Researcher: How does an antibody grip a largely helical surface where acidic and basic side chains lie beside hydrophobic ones? That is the problem at this site on ISDra2 transposase TnpA.

The target is: MTYVILPLEMKKGRGYVYQLEYHLIWCVKYRHQVLVGEVADGLKDILRDIAAQNGLEVITMEVMPDHVHLLLSATPQQAIPDFVKALKGASARRMFVAYPQLKEKLWGGNLWNPSYCILTVSENTRAQIQKYIESQHDKE

The starting antibody Fv is: VH: QVQLVQSGAEVKKPGASVKVSCKASGYTFTGYTMHWVRQAPGQGLEWMGRIDPRDGVTKYAPRLQDRVTMTRDTSTSTVYMELSSLRSEDTAVYYCARGGSLGPKYWGQGTTVTVSS VL: DVVMTQSPLSLPVTLGQPASISCKSSQSLQLSDGSSVLNWFQQRPGQSPRRLIYWASTRDSGVPDRFSGSGSGTDFTLKISRVEAEDVGVYYCMQSLEEPYTFGQGTRLEIK

Predicted structure:
Amino acid sequence: MTYVILPLEMKKGRGYVYQLEYHLIWCVKYRHQVLVGEVADGLKDILRDIAAQNGLEVITMEVMPDHVHLLLSATPQQAIPDFVKALKGASARRMFVAYPQLKEKLWGGNLWNPSYCILTVSENTRAQIQKYIESQHDKE
Amino acid sequence: QVQLVQSGAEVKKPGASVKVSCKASGYTFTGYTMHWVRQAPGQGLEWMGRIDPRDGVTKYAPRLQDRVTMTRDTSTSTVYMELSSLRSEDTAVYYCARGGSLGPKYWGQGTTVTVSS
Amino acid sequence: DVVMTQSPLSLPVTLGQPASISCKSSQSLQLSDGSSVLNWFQQRPGQSPRRLIYWASTRDSGVPDRFSGSGSGTDFTLKISRVEAEDVGVYYCMQSLEEPYTFGQGTRLEIK
Repeated sequence: MTYVILPLEMKKGRGYVYQLEYHLIWCVKYRHQVLVGEVADGLKDILRDIAAQNGLEVITMEVMPDHVHLLLSATPQQAIPDFVKALKGASARRMFVAYPQLKEKLWGGNLWNPSYCILTVSENTRAQIQKYIESQHDKE
Repeated sequence: QVQLVQSGAEVKKPGASVKVSCKASGYTFTGYTMHWVRQAPGQGLEWMGRIDPRDGVTKYAPRLQDRVTMTRDTSTSTVYMELSSLRSEDTAVYYCARGGSLGPKYWGQGTTVTVSS
Repeated sequence: DVVMTQSPLSLPVTLGQPASISCKSSQSLQLSDGSSVLNWFQQRPGQSPRRLIYWASTRDSGVPDRFSGSGSGTDFTLKISRVEAEDVGVYYCMQSLEEPYTFGQGTRLEIK
């Protein structure tokens, strides 16, 4: 096992350590302002359940009227497209059943825009990591 | 705390109409769907429909859609259910229920409507 | 409309003993992700209904853990691990897969 980054909070698997955290953002189809009241509350519960079922840890979640922010911790075995598809796909299906009034505002049967934004999260900046790597010969 | 307070018992003759009120408190009124469910004496539960208090959009059970009207008044946080052309079979306790995931969650105390000649 | 059928319709139980109530739907309540759209309600004598379970097995907040729901597709069960005096009442299943929402006939639970 070789570390080139100084981790602060690490998780442990069989033969490896990691910190894989993501800021994930996606929007309601057409930016409709439907994630309010009971719909917002229900979405939070549904997303927590879907995340748990997929072995994802939700560190932080904010539901805005037209978009969702998640701070997630994932394992090295989890591919980004797979867990994004699970979160968005299953939530859309459950939300339309749980809150059928959404069908009256989203006629095409799509709750979400197909796109998403995902960023890795670290306590170190890119510049700090570059400096650390570049200085390895100096330490001996 | 969520609280739903319904209007008092009604006695009606066949062919008349009844309008039951449900005043909500303890939550943001326009943020939650309101359902109506009735229960005939000694019988089970029947879902009558729902109203979205934000825009007044309704969905009614097909068996009742010709006779039921649901409205709301956002200034008083109150929903109304009106049932017309009453029959003896409409004798029941009528409940309003604030929605949650998958339908009714918090229920009012019920309003007894008796239809008799 | 989806028809919901409960059994038994009357369930006398000794205090402290388990109780089990069955609910069957005329069509599958299962979504493509495996979740089932089934609710359980309790109505104590003289009171309004109270939701116990949704999504077939998820307890609502404040519901004692002696209540559990199981099953999927068309066959569902509500279990009470140890019946208490306050559990007397009528229990209903309800499907929320499609409107109009429909209830089972009810199961009256009584203490022997």

Modeller: The structures and binding changes here are all computed, with no confirmation by measurement. HC and LC mark the antibody's heavy and light chains, each numbered sequentially; residues without a prefix are the target's.

Researcher: LC Asp33, in CDR-L1, forms a salt bridge with Arg94. Does LC Asp33Trp bring stronger binding than the start?

Modeller: No, predicted binding weakens greatly, and no reliable pose emerges. Trading a charge partner for a bulky ring probably disrupts the fit. The start remains the working design.

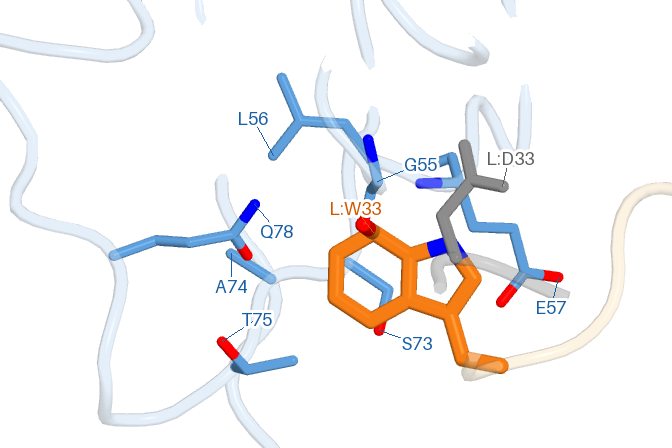
LC Asp33Trp near Glu57, Thr75 and Gln78, with the old binder overlaid on the new pose, the old side chain gray, the new one orange and target residues blue. Each close-up shows one of several predicted models, with close polar atoms joined by dashes; the text follows the consensus of the predictions, so the two can differ.

Researcher: HC Val57, in CDR-H2, grazes Glu104. Is HC Val57Ile expected to increase affinity?

Modeller: No real change is expected. Isoleucine rests against Glu104, but HC Tyr32 loses its hydrogen bond to Asp41. Extra hydrocarbon beside a carboxylate probably offers little.

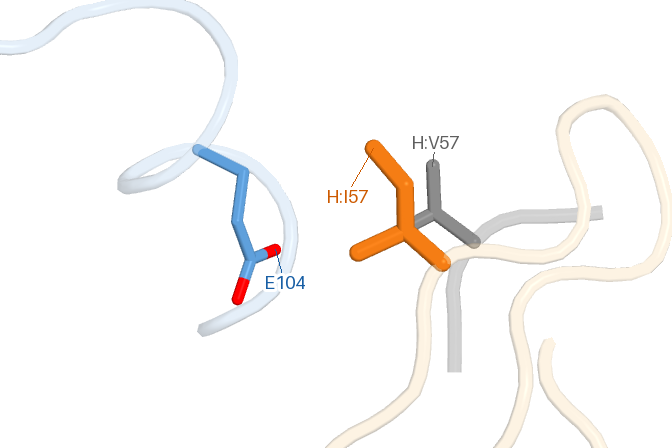
HC Val57Ile beside Glu104.

Researcher: HC Gly99, in CDR-H3, only brushes Glu38. Does HC Gly99Arg outperform the working design?

Modeller: No, it is predicted to underperform. Arginine hydrogen-bonds to the Ala98 backbone and lies against Tyr99, but HC Thr33 loses Gln101, and HC Arg50 loses Gln101 and Glu104. Accommodating it seems to displace its neighbours.

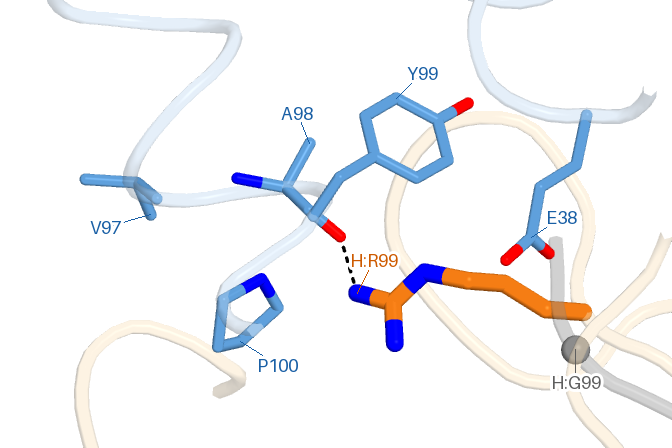
HC Gly99Arg with Glu38, Ala98 and Tyr99.

Researcher: HC Thr33, in CDR-H1, hydrogen-bonds to Glu38 and Gln101. Would you expect HC Thr33Ser to loosen the hold?

Modeller: No, the modelled hold is about the same. Serine gives up Gln101 but keeps the backbone and side-chain bonds to Glu38, suggesting that those matter more.

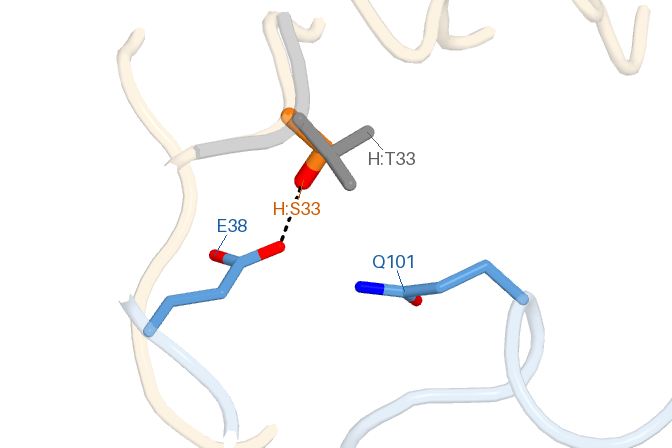
HC Thr33Ser with Glu38 and Gln101.

Researcher: LC Trp55, in CDR-L2, lies against Arg94. Is LC Trp55Thr worth pursuing?

Modeller: No, it is predicted to bind far worse, and its placement is uncertain. Threonine presumably cannot replace the broad aromatic face that suits an arginine.

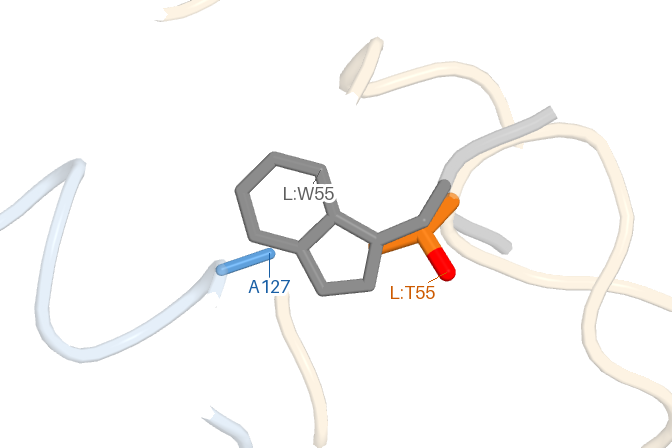
LC Trp55Thr near Ala127, with the old binder overlaid on the new pose.

Researcher: HC Thr33Ser/Arg54Glu changes that partner of Glu38 and Gln101 along with a CDR-H2 arginine that skims Val36. Does stronger binding result?

Modeller: No, computed binding falls sharply, with no dependable pose. Since the serine is tolerated alone, suspicion falls on the glutamate or the combination. An added acid may be unwelcome near Glu38.

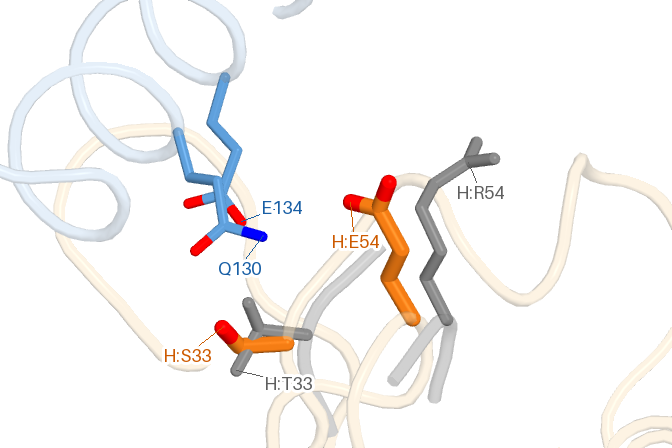
HC Thr33Ser/Arg54Glu with Gln130 and Glu134, the old binder overlaid on the new pose.

Researcher: Back at HC Val57 and its light contact with Glu104, is HC Val57Asp expected to raise affinity?

Modeller: No, a decrease is expected. Aspartate puts negative charge close to Glu104, and HC Leu102 loses contacts. Repulsion probably outweighs the hydrogen bonds that the light chain gains.

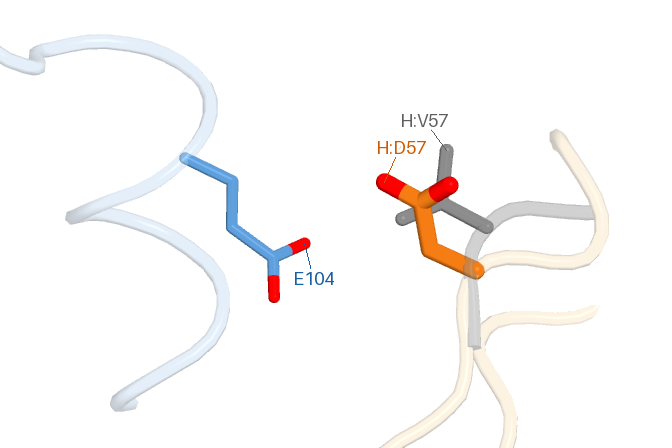
HC Val57Asp beside Glu104.

Researcher: HC Arg50, in CDR-H2, contacts Pro100 and Gln101 and forms a salt bridge with Glu104. Does HC Arg50His outperform the working design?

Modeller: No, it underperforms badly in the prediction. Histidine makes no lasting contact, HC Leu102 slips from Val97, and LC Glu99 leaves Pro100. The shorter side chain probably lacks the reach to support this edge of the interface.

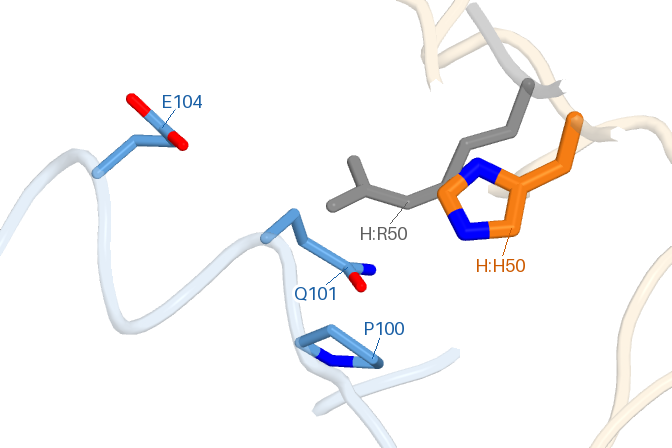
HC Arg50His with Pro100, Gln101 and Glu104.

Researcher: LC Ser32, in CDR-L1, hydrogen-bonds to Arg93, while LC Ser96, in CDR-L3, just reaches Val97. Would LC Ser32Gln/Ser96Arg loosen the hold?

Modeller: Yes, the predicted hold loosens greatly, leaving no trustworthy pose. Larger side chains may crowd the interface, though neither substitution can be blamed individually.

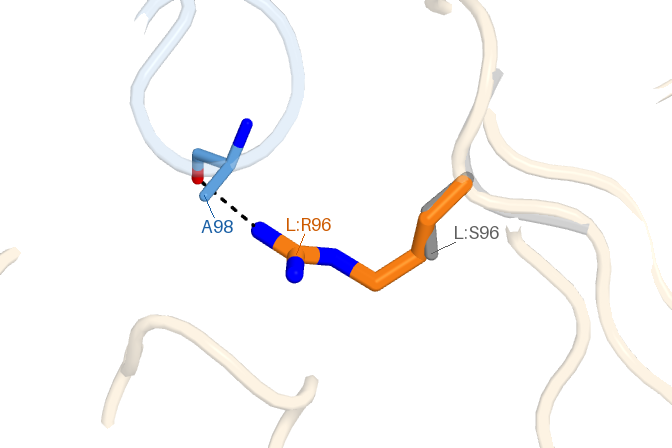
LC Ser96Arg near Ala98.

Researcher: Is LC Ser32Asn worth pursuing, changing only that hydrogen-bond partner of Arg93?

Modeller: No, it is predicted to bind worse. Asparagine touches Arg93 without the hydrogen bond, and HC Arg50 loses its salt bridge. The amide may have the wrong geometry to replace the hydroxyl.

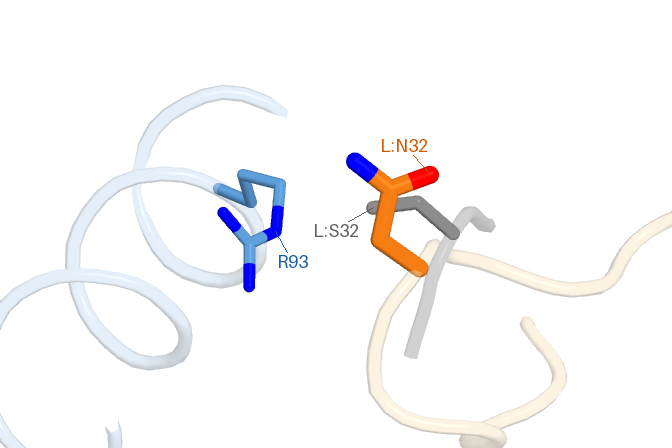
LC Ser32Asn beside Arg93.

Researcher: HC Leu102, in CDR-H3, sits against Val97 and Ala98, with a backbone hydrogen bond to the latter. Does HC Leu102Pro strengthen binding?

Modeller: No, computed binding roughly matches the working design. Proline still touches Ala98 but has no backbone hydrogen to donate. New contacts between HC Ser101 and Tyr99 may offset the losses, which include Val97 and the HC Arg50 salt bridge.

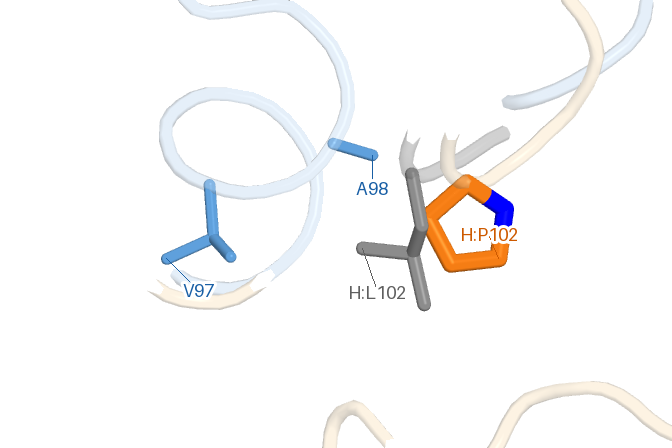
HC Leu102Pro with Val97 and Ala98.

Researcher: LC Ser32Glu puts an acid where serine hydrogen-bonds to Arg93. Is affinity expected to rise?

Modeller: No, little change is expected. Glutamate lies along Arg93 and forms a salt bridge. Unlike asparagine, it keeps a polar link, but the cost of desolvating and ordering it may cancel any gain.

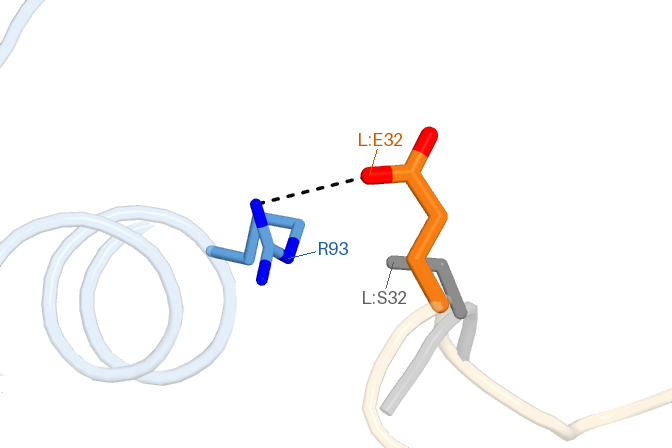
LC Ser32Glu beside Arg93.

Researcher: Does HC Val57Leu outperform the valine that grazes Glu104?

Modeller: No, they perform alike in the prediction. Leucine also hardly reaches Glu104. This peripheral position seems indifferent among the aliphatic side chains tried.

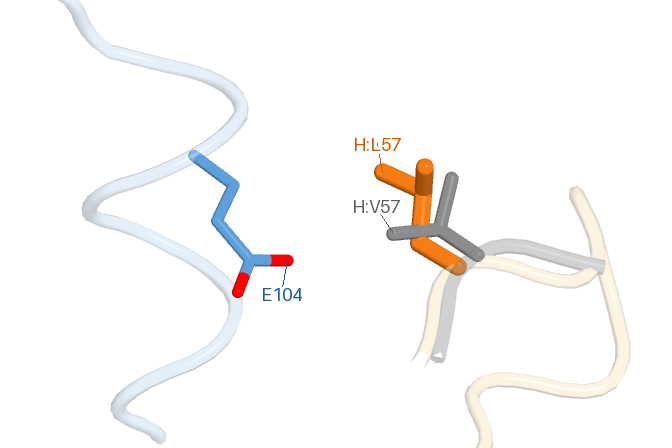
HC Val57Leu beside Glu104.

Researcher: LC Asp33Gln replaces the salt-bridge partner of Arg94 with a neutral amide. Would you expect a looser hold?

Modeller: Yes, the modelled hold loosens. Glutamine only brushes Ala90, Arg93 and Arg94, and LC Leu31 loses contact with Arg94. Together with the tryptophan candidate, this suggests that the negative charge matters.

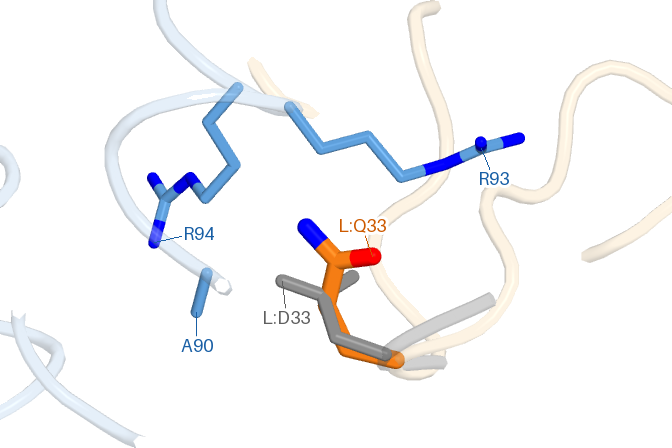
LC Asp33Gln with Ala90, Arg93 and Arg94.

Researcher: LC Thr58, in CDR-L2, has no consistent target contact, and LC Ser96 skims Val97. Is LC Thr58Lys/Ser96Ala worth pursuing?

Modeller: Yes, it is predicted to bind slightly better and becomes the working design. Lysine forms salt bridges with Asp45 and Asp49, while alanine still skims Val97. LC Tyr54 gains a hydrogen bond to Asp45, though HC Leu102 loses Val97 and its backbone bond. Charge pairing is a plausible reason, but the substitutions are not tested separately.

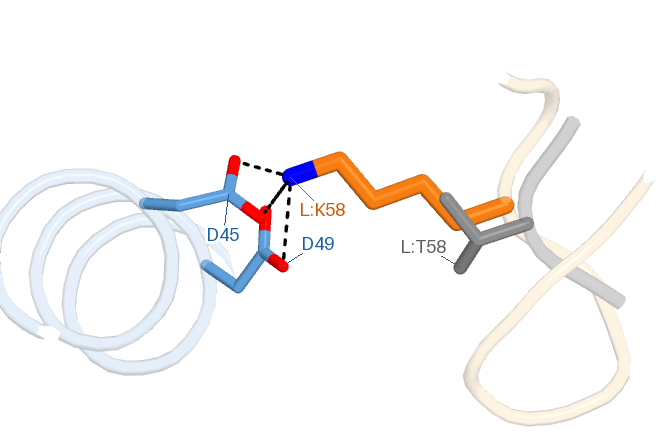
LC Thr58Lys with Asp45 and Asp49.

Researcher: HC Thr33 bonds to Glu38 and Gln101, and LC Asp33 now touches Ala90 as well as pairing with Arg94. Does HC Thr33Lys/LC Asp33Ile bring stronger binding?

Modeller: No, predicted binding is much weaker, and the pose is unresolved. Removing the hydroxyl and the carboxylate probably undermines polar anchors on both chains, although each one's share is unknown.

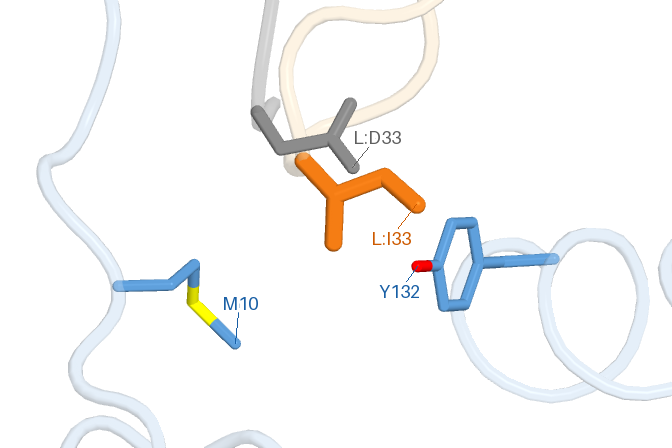
LC Asp33Ile near Met10 and Tyr132, with the old binder overlaid on the new pose.

Researcher: In this working design, HC Leu102 rests only against Ala98. Is HC Leu102Pro expected to increase affinity here?

Modeller: Yes, a slight increase is expected, and it is carried forward. Proline keeps Ala98, the HC Gly100 backbone bonds to Glu38, and LC Tyr54 settles against Asp45. With leucine's backbone bond already gone, proline may stiffen the loop at little cost.

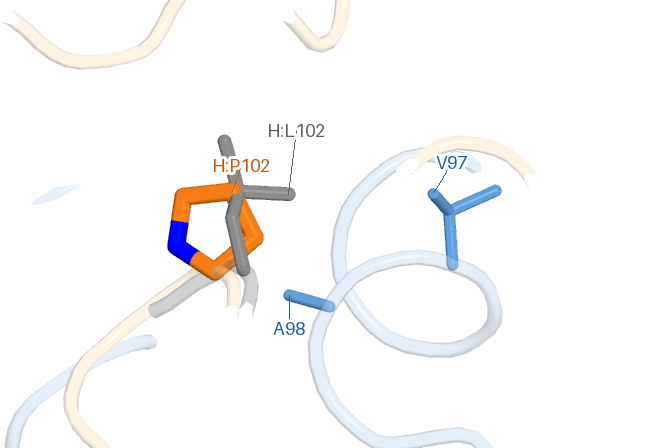
HC Leu102Pro with Val97 and Ala98.

Researcher: Next door, HC Ser101 hydrogen-bonds to Tyr99 through its backbone and side chain. Does HC Ser101Asn outperform the working design?

Modeller: No, they are predicted to perform alike, so serine stays. Asparagine keeps the backbone bond, contacts Gly42 and Ile46, and hydrogen-bonds to Asp45. Losses elsewhere may balance this: the links from HC Asp52 to Lys105, HC Gly100 to Glu38 and LC Ser32 to Arg93 disappear.

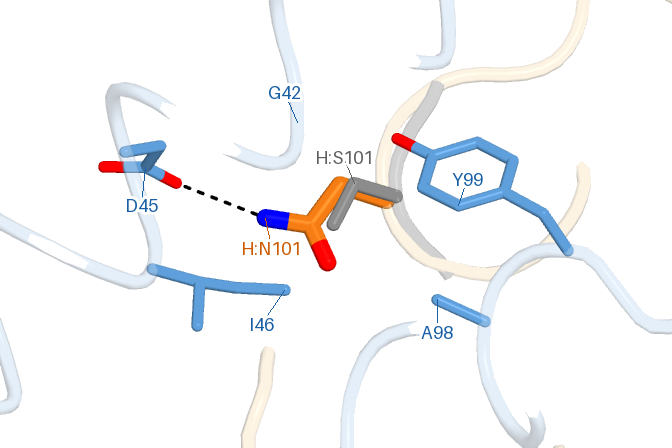
HC Ser101Asn with Gly42, Asp45, Ile46 and Tyr99.

Researcher: HC Ser101Val removes the hydroxyl that bonds to Tyr99. Would that loosen the hold?

Modeller: No, the predicted hold tightens, and valine joins the working design. It nestles among Glu38, Gly42, Met95 and Tyr99, with its backbone bonded to Glu38. Filling this partly hydrophobic recess probably outweighs the salt bridges lost from HC Asp52 to Lys105 and LC Lys58 to Asp45.

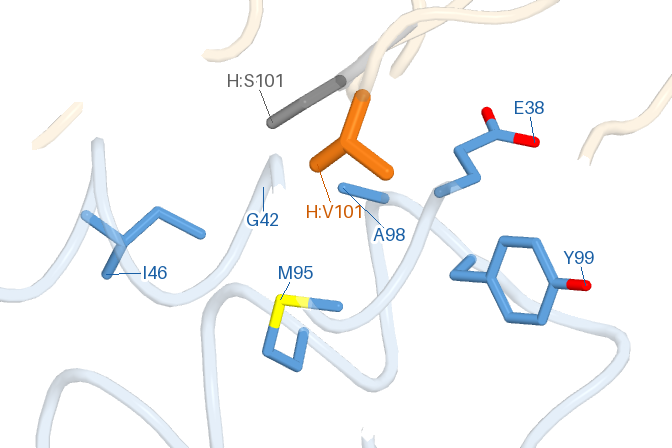
HC Ser101Val with Glu38, Gly42, Met95 and Tyr99.

Researcher: Which candidate is best overall?

Modeller: The one combining HC Ser101Val/Leu102Pro with LC Thr58Lys/Ser96Ala. It is predicted to bind far better than the start, with a confidently modelled interface.

Its sequence is: VH: QVQLVQSGAEVKKPGASVKVSCKASGYTFTGYTMHWVRQAPGQGLEWMGRIDPRDGVTKYAPRLQDRVTMTRDTSTSTVYMELSSLRSEDTAVYYCARGGVPGPKYWGQGTTVTVSS VL: DVVMTQSPLSLPVTLGQPASISCKSSQSLQLSDGSSVLNWFQQRPGQSPRRLIYWASKRDSGVPDRFSGSGSGTDFTLKISRVEAEDVGVYYCMQALEEPYTFGQGTRLEIK

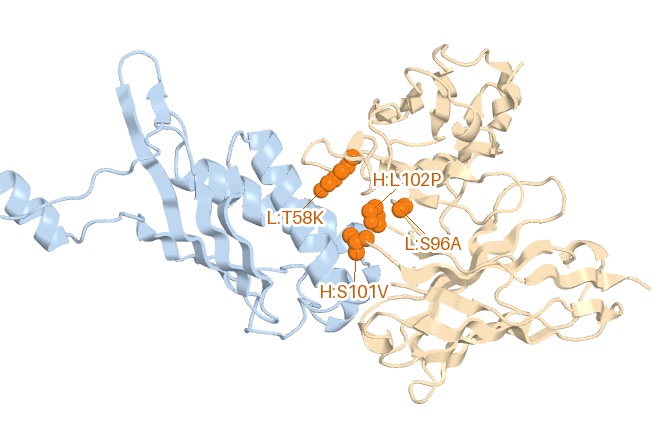
The whole final complex, with the target pale blue, the binder pale orange and side chains that differ from the start as orange spheres.

Researcher: What does this target want from a binder?

Modeller: Around Glu38, the predictions favor hydrogen bonds from the CDR-H1 and CDR-H3 backbones and a small hydroxyl side chain at HC 33. Around Arg94, they favor the charge of LC Asp33 and the aromatic face of LC Trp55, with serine or glutamate at LC 32 for Arg93. HC Arg50 is preferred to histidine near Gln101, although its salt bridge does not persist.

In CDR-H3, they favor compact, nonpolar valine at HC 101 and, in the altered light-chain background, proline at HC 102. LC Lys58 with LC Ala96 helps slightly, though the lysine ends up bonded only to the Asp45 backbone.

They disfavor an acid at HC 57 and possibly HC 54, arginine at HC 99, asparagine at LC 32, and stripping Arg94 of its partners. A new contact seems useful only when it outweighs what it disturbs elsewhere.